Scientist: This site asks a binder to cover greasy leucines and alanines while satisfying the charged and hydroxyl-bearing side chains beside them. The target is a bacterial winged helix-turn-helix transcriptional regulator, and the binder is a nanobody, numbered sequentially.

Target: MRSTVLMVDEDRLSETFSALANATRRAILVRLAQGAANVNDLAAPFDLTLPAISKHIKVLERAGLVIRGQRAPVPACALDARRLEEVSTWAEQYRPVWEGRFDRMSDYVQQLQARSNEERKP

Starting nanobody: QVQLVESGGGLVQAGGSLRLSCAASGSISSALFMGWYRQAPGKQREVVATSYLNGETSYADSVKGRFTISRDNDKNTVDLQMNNLKPEDTADYYCRALRLGSGGRLELYWGQGTQVTVSS

Predicted structure:
Amino acid sequence: MRSTVLMVDEDRLSETFSALANATRRAILVRLAQGAANVNDLAAPFDLTLPAISKHIKVLERAGLVIRGQRAPVPACALDARRLEEVSTWAEQYRPVWEGRFDRMSDYVQQLQARSNEERKP
Amino acid sequence: QVQLVESGGGLVQAGGSLRLSCAASGSISSALFMGWYRQAPGKQREVVATSYLNGETSYADSVKGRFTISRDNDKNTVDLQMNNLKPEDTADYYCRALRLGSGGRLELYWGQGTQVTVSS
């Protein structure tokens, strides 16, 4: 059980996952990985109105996945990979747990089979 | 298909310096970050330093002021300059990169590692 899911860091992780749980927002991130773009530049390729693309950008910005560029009148949006690194690091901490749980279960099954085989054979 | 290849590890006396280099053998021009991780015997892998696409860097507290990460987008490399090395820096050092693939898939790459041993 992960008791830390209820902490402030867990709220940040949940915001990141919520932002990533949308195909359009993931596609926006793919585009921003190629370079910064303003909202006008982003709207046309996705066949979205400016209000629709701006709503997605706000979600991404609140989640820390997008940061604003430097200048008016329409600041460029740029991808910020720090939250994606946090997601990948969070997932990696569970790799040893999953591997360990599978190893222990496999070991237990092998021990049961070995005991059964020893009793039957000799 | 991307491979990360580390180099520059070795044996060094405490207080010495080493420079690690990580080169990608495939296209990783859109990597969102490249970084260095390390794993000491019997311990979990930990983040050492990260270089982000936007030019920002991040360091573990234990290496701040001693290690410097640098990224060369033209050469598709990331280096780690390690100064004032301590025995507790002894570990296998791994390069890692993240890029976004089609549909926003997270594509994580790891190198094979390079050993750093710091003798007291």

Colleague: All structures and binding effects here are computed estimates that await experimental confirmation. The site is mostly helical, with the target's L29, V30, A33, L79 and L84 offering hydrophobic surface and its R82, E85, S88, T89 and E92 offering polar partners. Each trial mutates the incumbent, the best design so far, and is compared with it.

Scientist: Does predicted binding go down after Y52L/R96A?

Colleague: Yes, sharply. The binder's Y52, in CDR2, packs against the target's A81, R82 and E85 and hydrogen-bonds to E85, while R96 in CDR3 bonds to the target's S88. Neither replacement side chain can hydrogen-bond, and no reliable pose emerges. Either loss could be responsible.

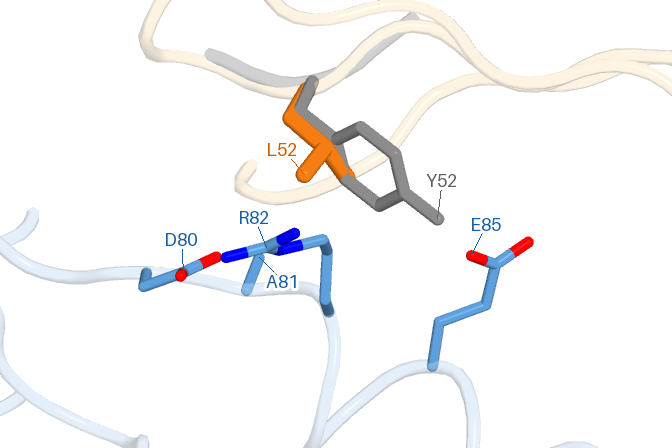
Y52L overlaid on the earlier pose near D80, A81, R82 and E85, with the old side chain gray, the new one orange and target residues blue. Throughout, dashed lines are the polar contacts of just the one model drawn; only those that persist from model to model count as bonds in the text.

Scientist: Would R96N/G101W be a stronger or weaker candidate?

Colleague: Much weaker, the prediction suggests, with no dependable placement. Asparagine may be too short to reach the target's S88, and tryptophan may crowd the spot where CDR3's G101 grazes the target's V30.

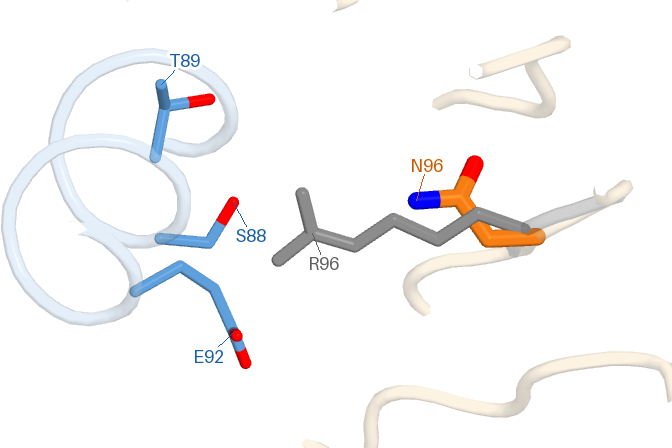
R96N overlaid on the earlier pose near target S88, T89 and E92.

Scientist: In the model, does Y52L/G103L tighten or loosen the complex?

Colleague: It loosens it greatly, leaving the pose uncertain. Tyrosine's ring and hydroxyl go again, but CDR3 also loses a flexible glycine that brushes the target's R26, so Y52L isn't isolated.

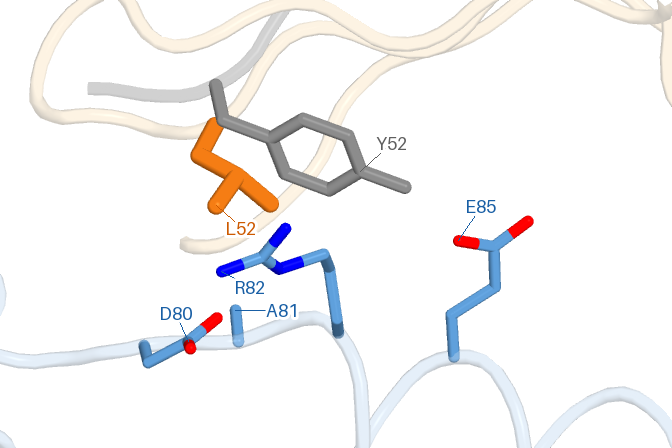
Y52L beside target D80, A81, R82 and E85.

Scientist: How is predicted binding affected by E56S/S58Y?

Colleague: Positively, and this becomes the incumbent. In CDR2, serine 56 replaces a salt bridge to the target's R82 with a hydrogen bond. Position 58 makes no lasting contact either way, but the binder's framework Y37 gains a bond to the target's E85. Perhaps the binder seats better around that glutamate, though neither mutation can take the credit alone.

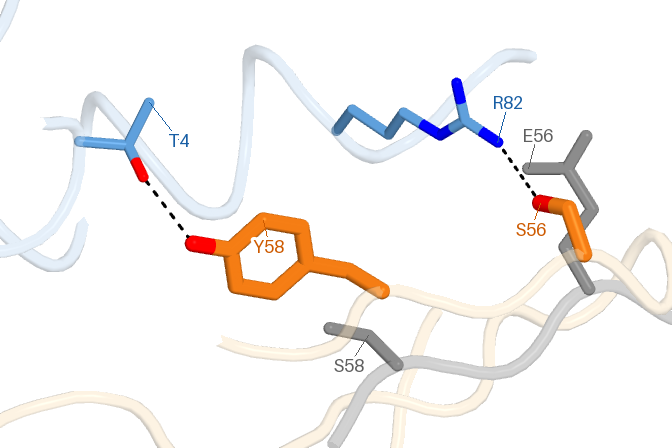
E56S/S58Y with target T4 and R82.

Scientist: Does L53G/L100F reduce computed binding?

Colleague: No, it roughly holds, and the incumbent stays. In CDR3, phenylalanine keeps leucine's packing on the target's L29 and V30 and adds A33, while CDR2's position 53 loses its faint touch on A33. The binder's L32 lets go of A33 and A81, and its S56 loses R82, so gains and losses may cancel.

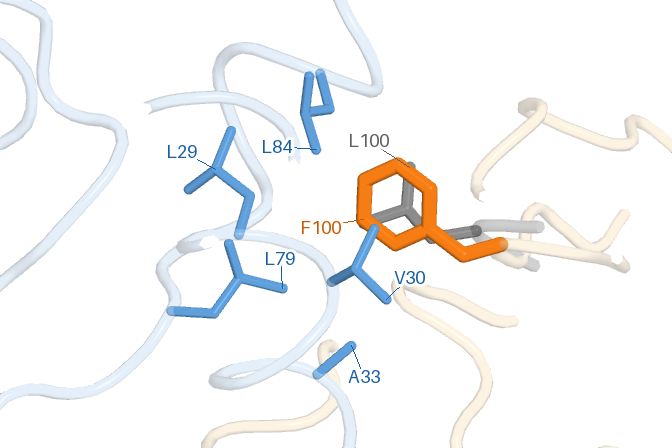
L100F among target L29, V30, A33, L79 and L84.

Scientist: Is Y52Q/G103W predicted to lose affinity?

Colleague: Yes, it loses ground. Glutamine bonds to the target's D80 and the backbone of A81 but abandons E85, and tryptophan loses glycine's backbone bond to the target's R26. The binder's T50 and S56 also lose their partners. New contacts, including a salt bridge from the binder's R96 to E85, apparently don't make up for the original arrangement.

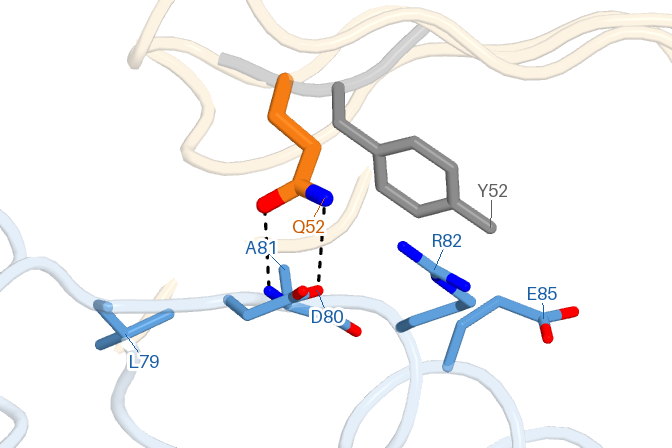
Y52Q beside target L79, D80, A81, R82 and E85.

Scientist: With L100G, does predicted binding fall?

Colleague: Yes, it falls, and no convincing pose remains. Glycine has no side chain to cover the target's L29 and V30. Since this mutation stands alone, it suggests that the patch needs hydrophobic bulk.

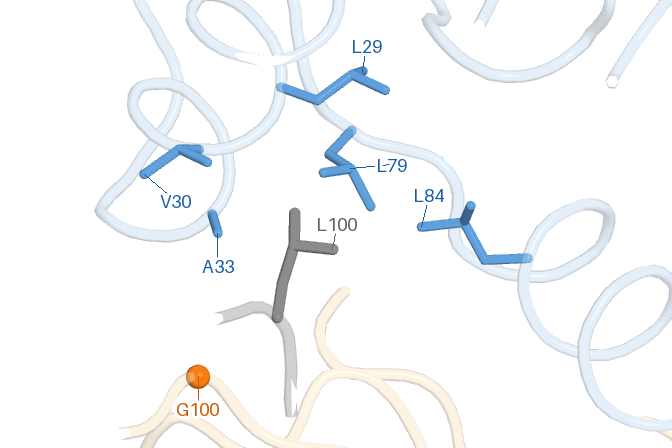
L100G overlaid on the earlier pose near target L29, V30, A33, L79 and L84.

Scientist: Does R99W/L100I make a stronger or weaker candidate?

Colleague: Stronger, by prediction, so it is the new incumbent. Isoleucine covers the target's L29 and V30 as leucine does, and neither residue at 99 holds a steady contact. The binder's L106 picks up the target's L84, while its L32 loses A81. CDR3 may settle differently, but the contacts don't clearly explain the gain or assign it to one mutation.

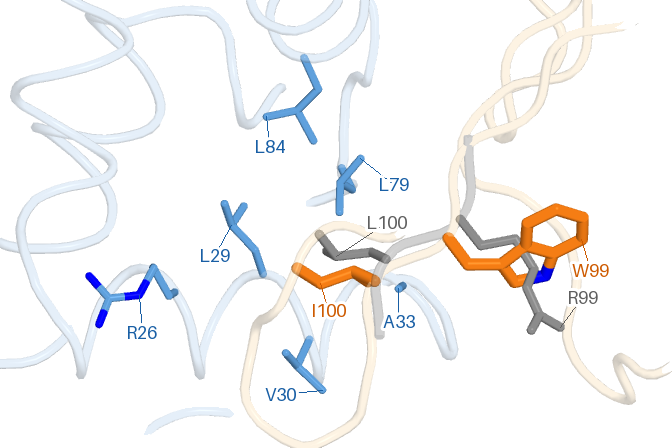
R99W/L100I with target R26, L29, V30, A33, L79 and L84.

Scientist: Does Y52N/L98P tighten or loosen the modelled complex?

Colleague: It loosens it severely, with no trustworthy pose. Asparagine lacks tyrosine's reach toward the target's E85. Proline replaces a CDR3 leucine resting on the target's L84 and also constrains the backbone, so both are suspects.

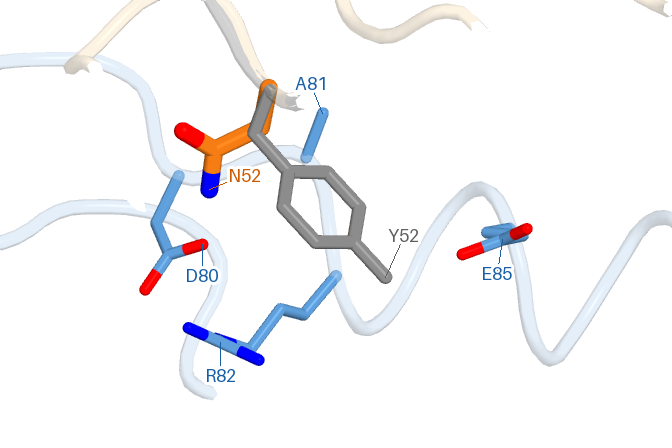
Y52N overlaid on the earlier pose near target D80, A81, R82 and E85.

Scientist: What does L53I do to predicted binding?

Colleague: Very little, and it isn't kept. In the incumbent, L53 packs against the target's A33. Isoleucine keeps that and adds L79, while the binder's L106 loses L84. Either branched hydrophobe seems to suit this spot.

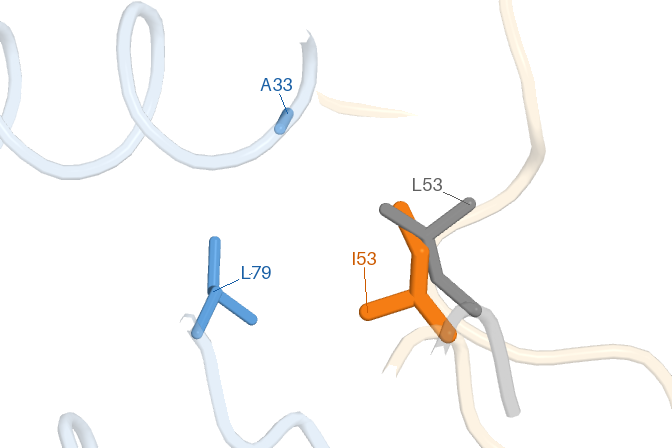
L53I beside target A33 and L79.

Scientist: Is computed binding reduced by L98Y?

Colleague: Yes, heavily, and the model finds no secure placement. Leucine fits against the target's L84, and a longer, rigid ring with a polar tip probably can't use the same space.

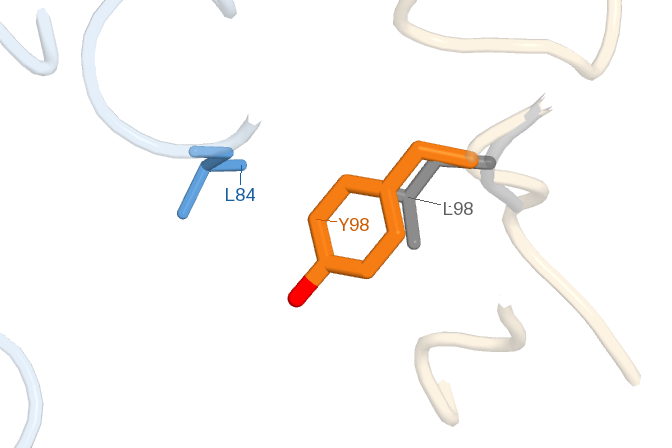
L98Y overlaid on the earlier pose near target L84.

Scientist: Does F33H/N54H lose predicted affinity?

Colleague: Yes, a great deal, and its pose is unresolved. CDR1's F33 lies against the target's E85, and CDR2's N54 just skims the target's I67, L79 and D80. Histidine may be too polar for the first position or too bulky for the second.

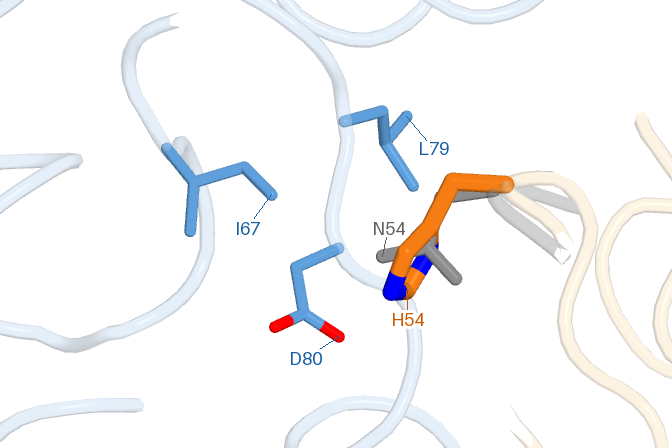
N54H overlaid on the earlier pose near target I67, L79 and D80.

Scientist: Does modelled binding drop with S56I/G104E?

Colleague: Yes, steeply, with no clear docking arrangement. Isoleucine can't make serine's hydrogen bond to the target's R82. Glutamate adds bulk and charge where CDR3's G104 lightly meets the target's R26 and V30. Either could be the cause.

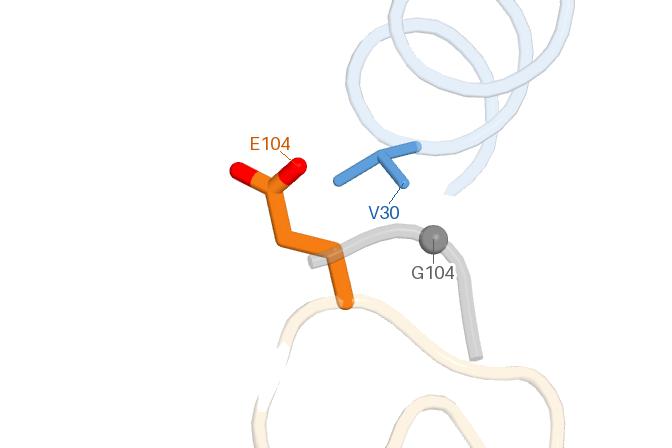
G104E overlaid on the earlier pose near target V30.

Scientist: Is R96K expected to be stronger or weaker?

Colleague: Stronger, it seems, and it becomes the incumbent. Arginine here packs on the target's S88 and bonds to its backbone and to T89. Lysine bonds to both S88 and T89 while keeping the positive charge. The gain belongs to this mutation alone, perhaps because a compact amine fits those hydroxyl-bearing residues better than a broad guanidinium.

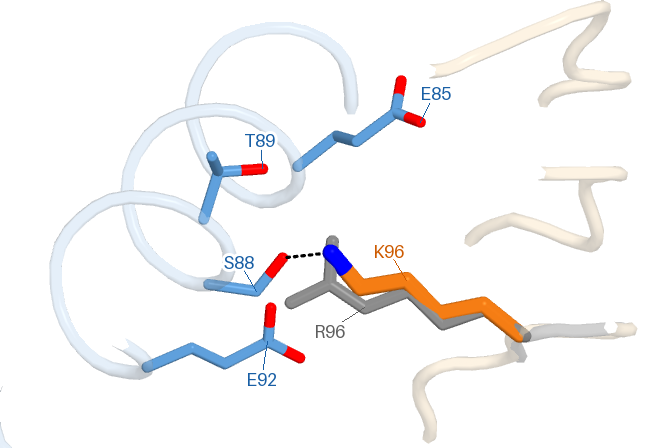
R96K beside target E85, S88, T89 and E92.

Scientist: In the model, is the complex tighter or looser with N54D/I100P?

Colleague: Far looser. Aspartate turns a marginal contact into a salt bridge with the target's R82, but proline leaves the target's L29 and V30 for A33. The pose moves, and the binder's L108 loses the target's E92. A new salt bridge doesn't guarantee a better interface.

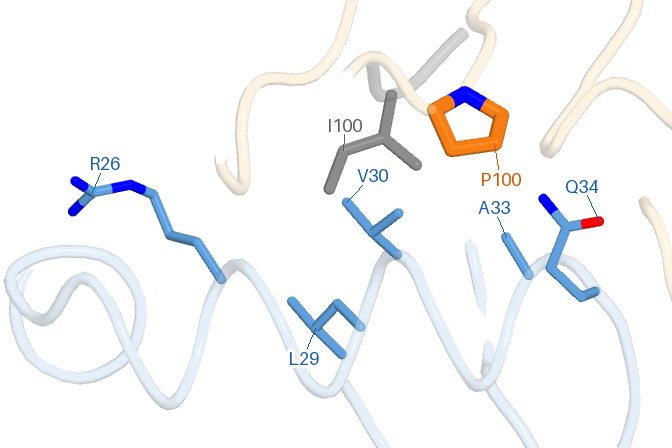
I100P with target R26, L29, V30, A33 and Q34.

Scientist: How does predicted binding respond to L53K?

Colleague: Very negatively. Lysine trades packing on the target's A33 for a bond to its backbone. The binder shifts, and its I100 slides off the target's L29 onto A33. Glycine, in a paired mutation, and isoleucine are both tolerated here, so the trouble is probably the long, charged side chain rather than the loss of leucine.

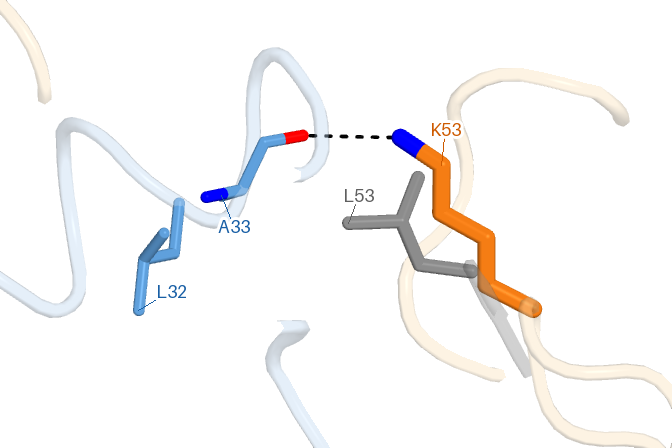
L53K beside the target's L32 and A33.

Scientist: Does L32Y reduce computed binding?

Colleague: Yes, by a wide margin. This CDR1 leucine packs on the target's A33 and L79. Tyrosine keeps L79 but swaps A33 for L84, and the pose changes, with the binder's I100 reaching A33. The larger ring probably pushes the binder out of register.

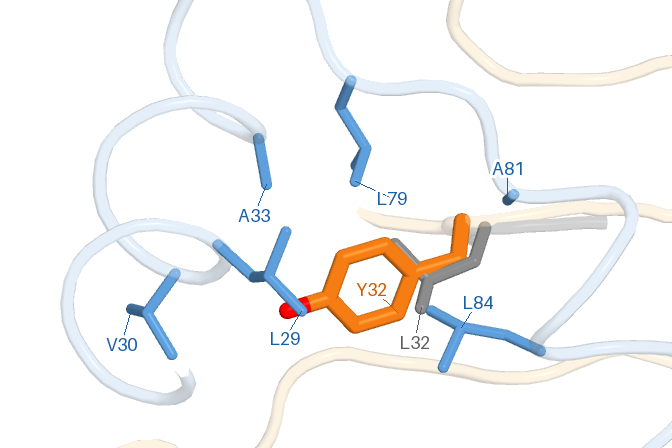
The binder's L32Y among target L29, V30, A33, L79, A81 and L84.

Scientist: Is F33Y/K96R expected to lose affinity?

Colleague: Yes, a lot. Tyrosine still packs on the target's E85, but arginine bonds only to T89, losing S88, and the binder repositions. Restoring arginine undoes a predicted gain. Earlier incumbents tolerate it, though, so the added hydroxyl at 33 may contribute too.

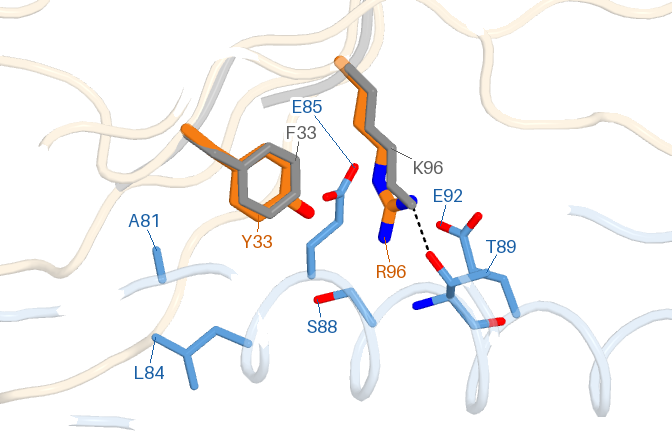
F33Y/K96R with target A81, L84, E85, S88, T89 and E92.

Scientist: Which design comes out best overall?

Colleague: The one carrying E56S/S58Y/R96K/R99W/L100I. It is predicted to bind far better than the start, with a confidently modelled interface.

Final nanobody: QVQLVESGGGLVQAGGSLRLSCAASGSISSALFMGWYRQAPGKQREVVATSYLNGSTYYADSVKGRFTISRDNDKNTVDLQMNNLKPEDTADYYCKALWIGSGGRLELYWGQGTQVTVSS

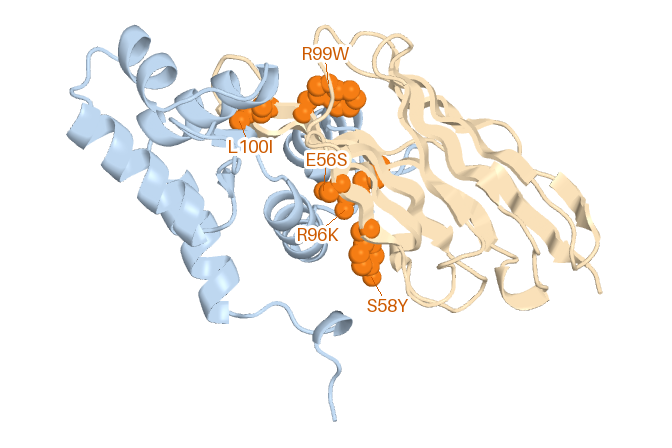
The final complex, with the target pale blue, the binder pale orange and side chains that differ from the start as orange spheres.

Scientist: What does this target want from a binder?

Colleague: The predictions favor aliphatic side chains over its hydrophobic surface: the binder's L32 on A33 and L79, leucine or isoleucine at 53 on A33, L98 and L106 on L84, and a sizeable hydrophobe such as I100 on L29 and V30.

On the polar side, they favor surrounding the target's E85 with hydroxyls from the binder's Y37, T50 and Y52, with F33 packed alongside. The binder's S56 serves R82, lysine at 96 suits S88 and T89, and L108 and framework W110 cover E92.

They disfavor tyrosine at 32 or 98, lysine at 53 and glycine at 100. Replacing F33 or Y52, putting proline in CDR3 or enlarging its glycines also looks risky, although that evidence comes only from paired mutations.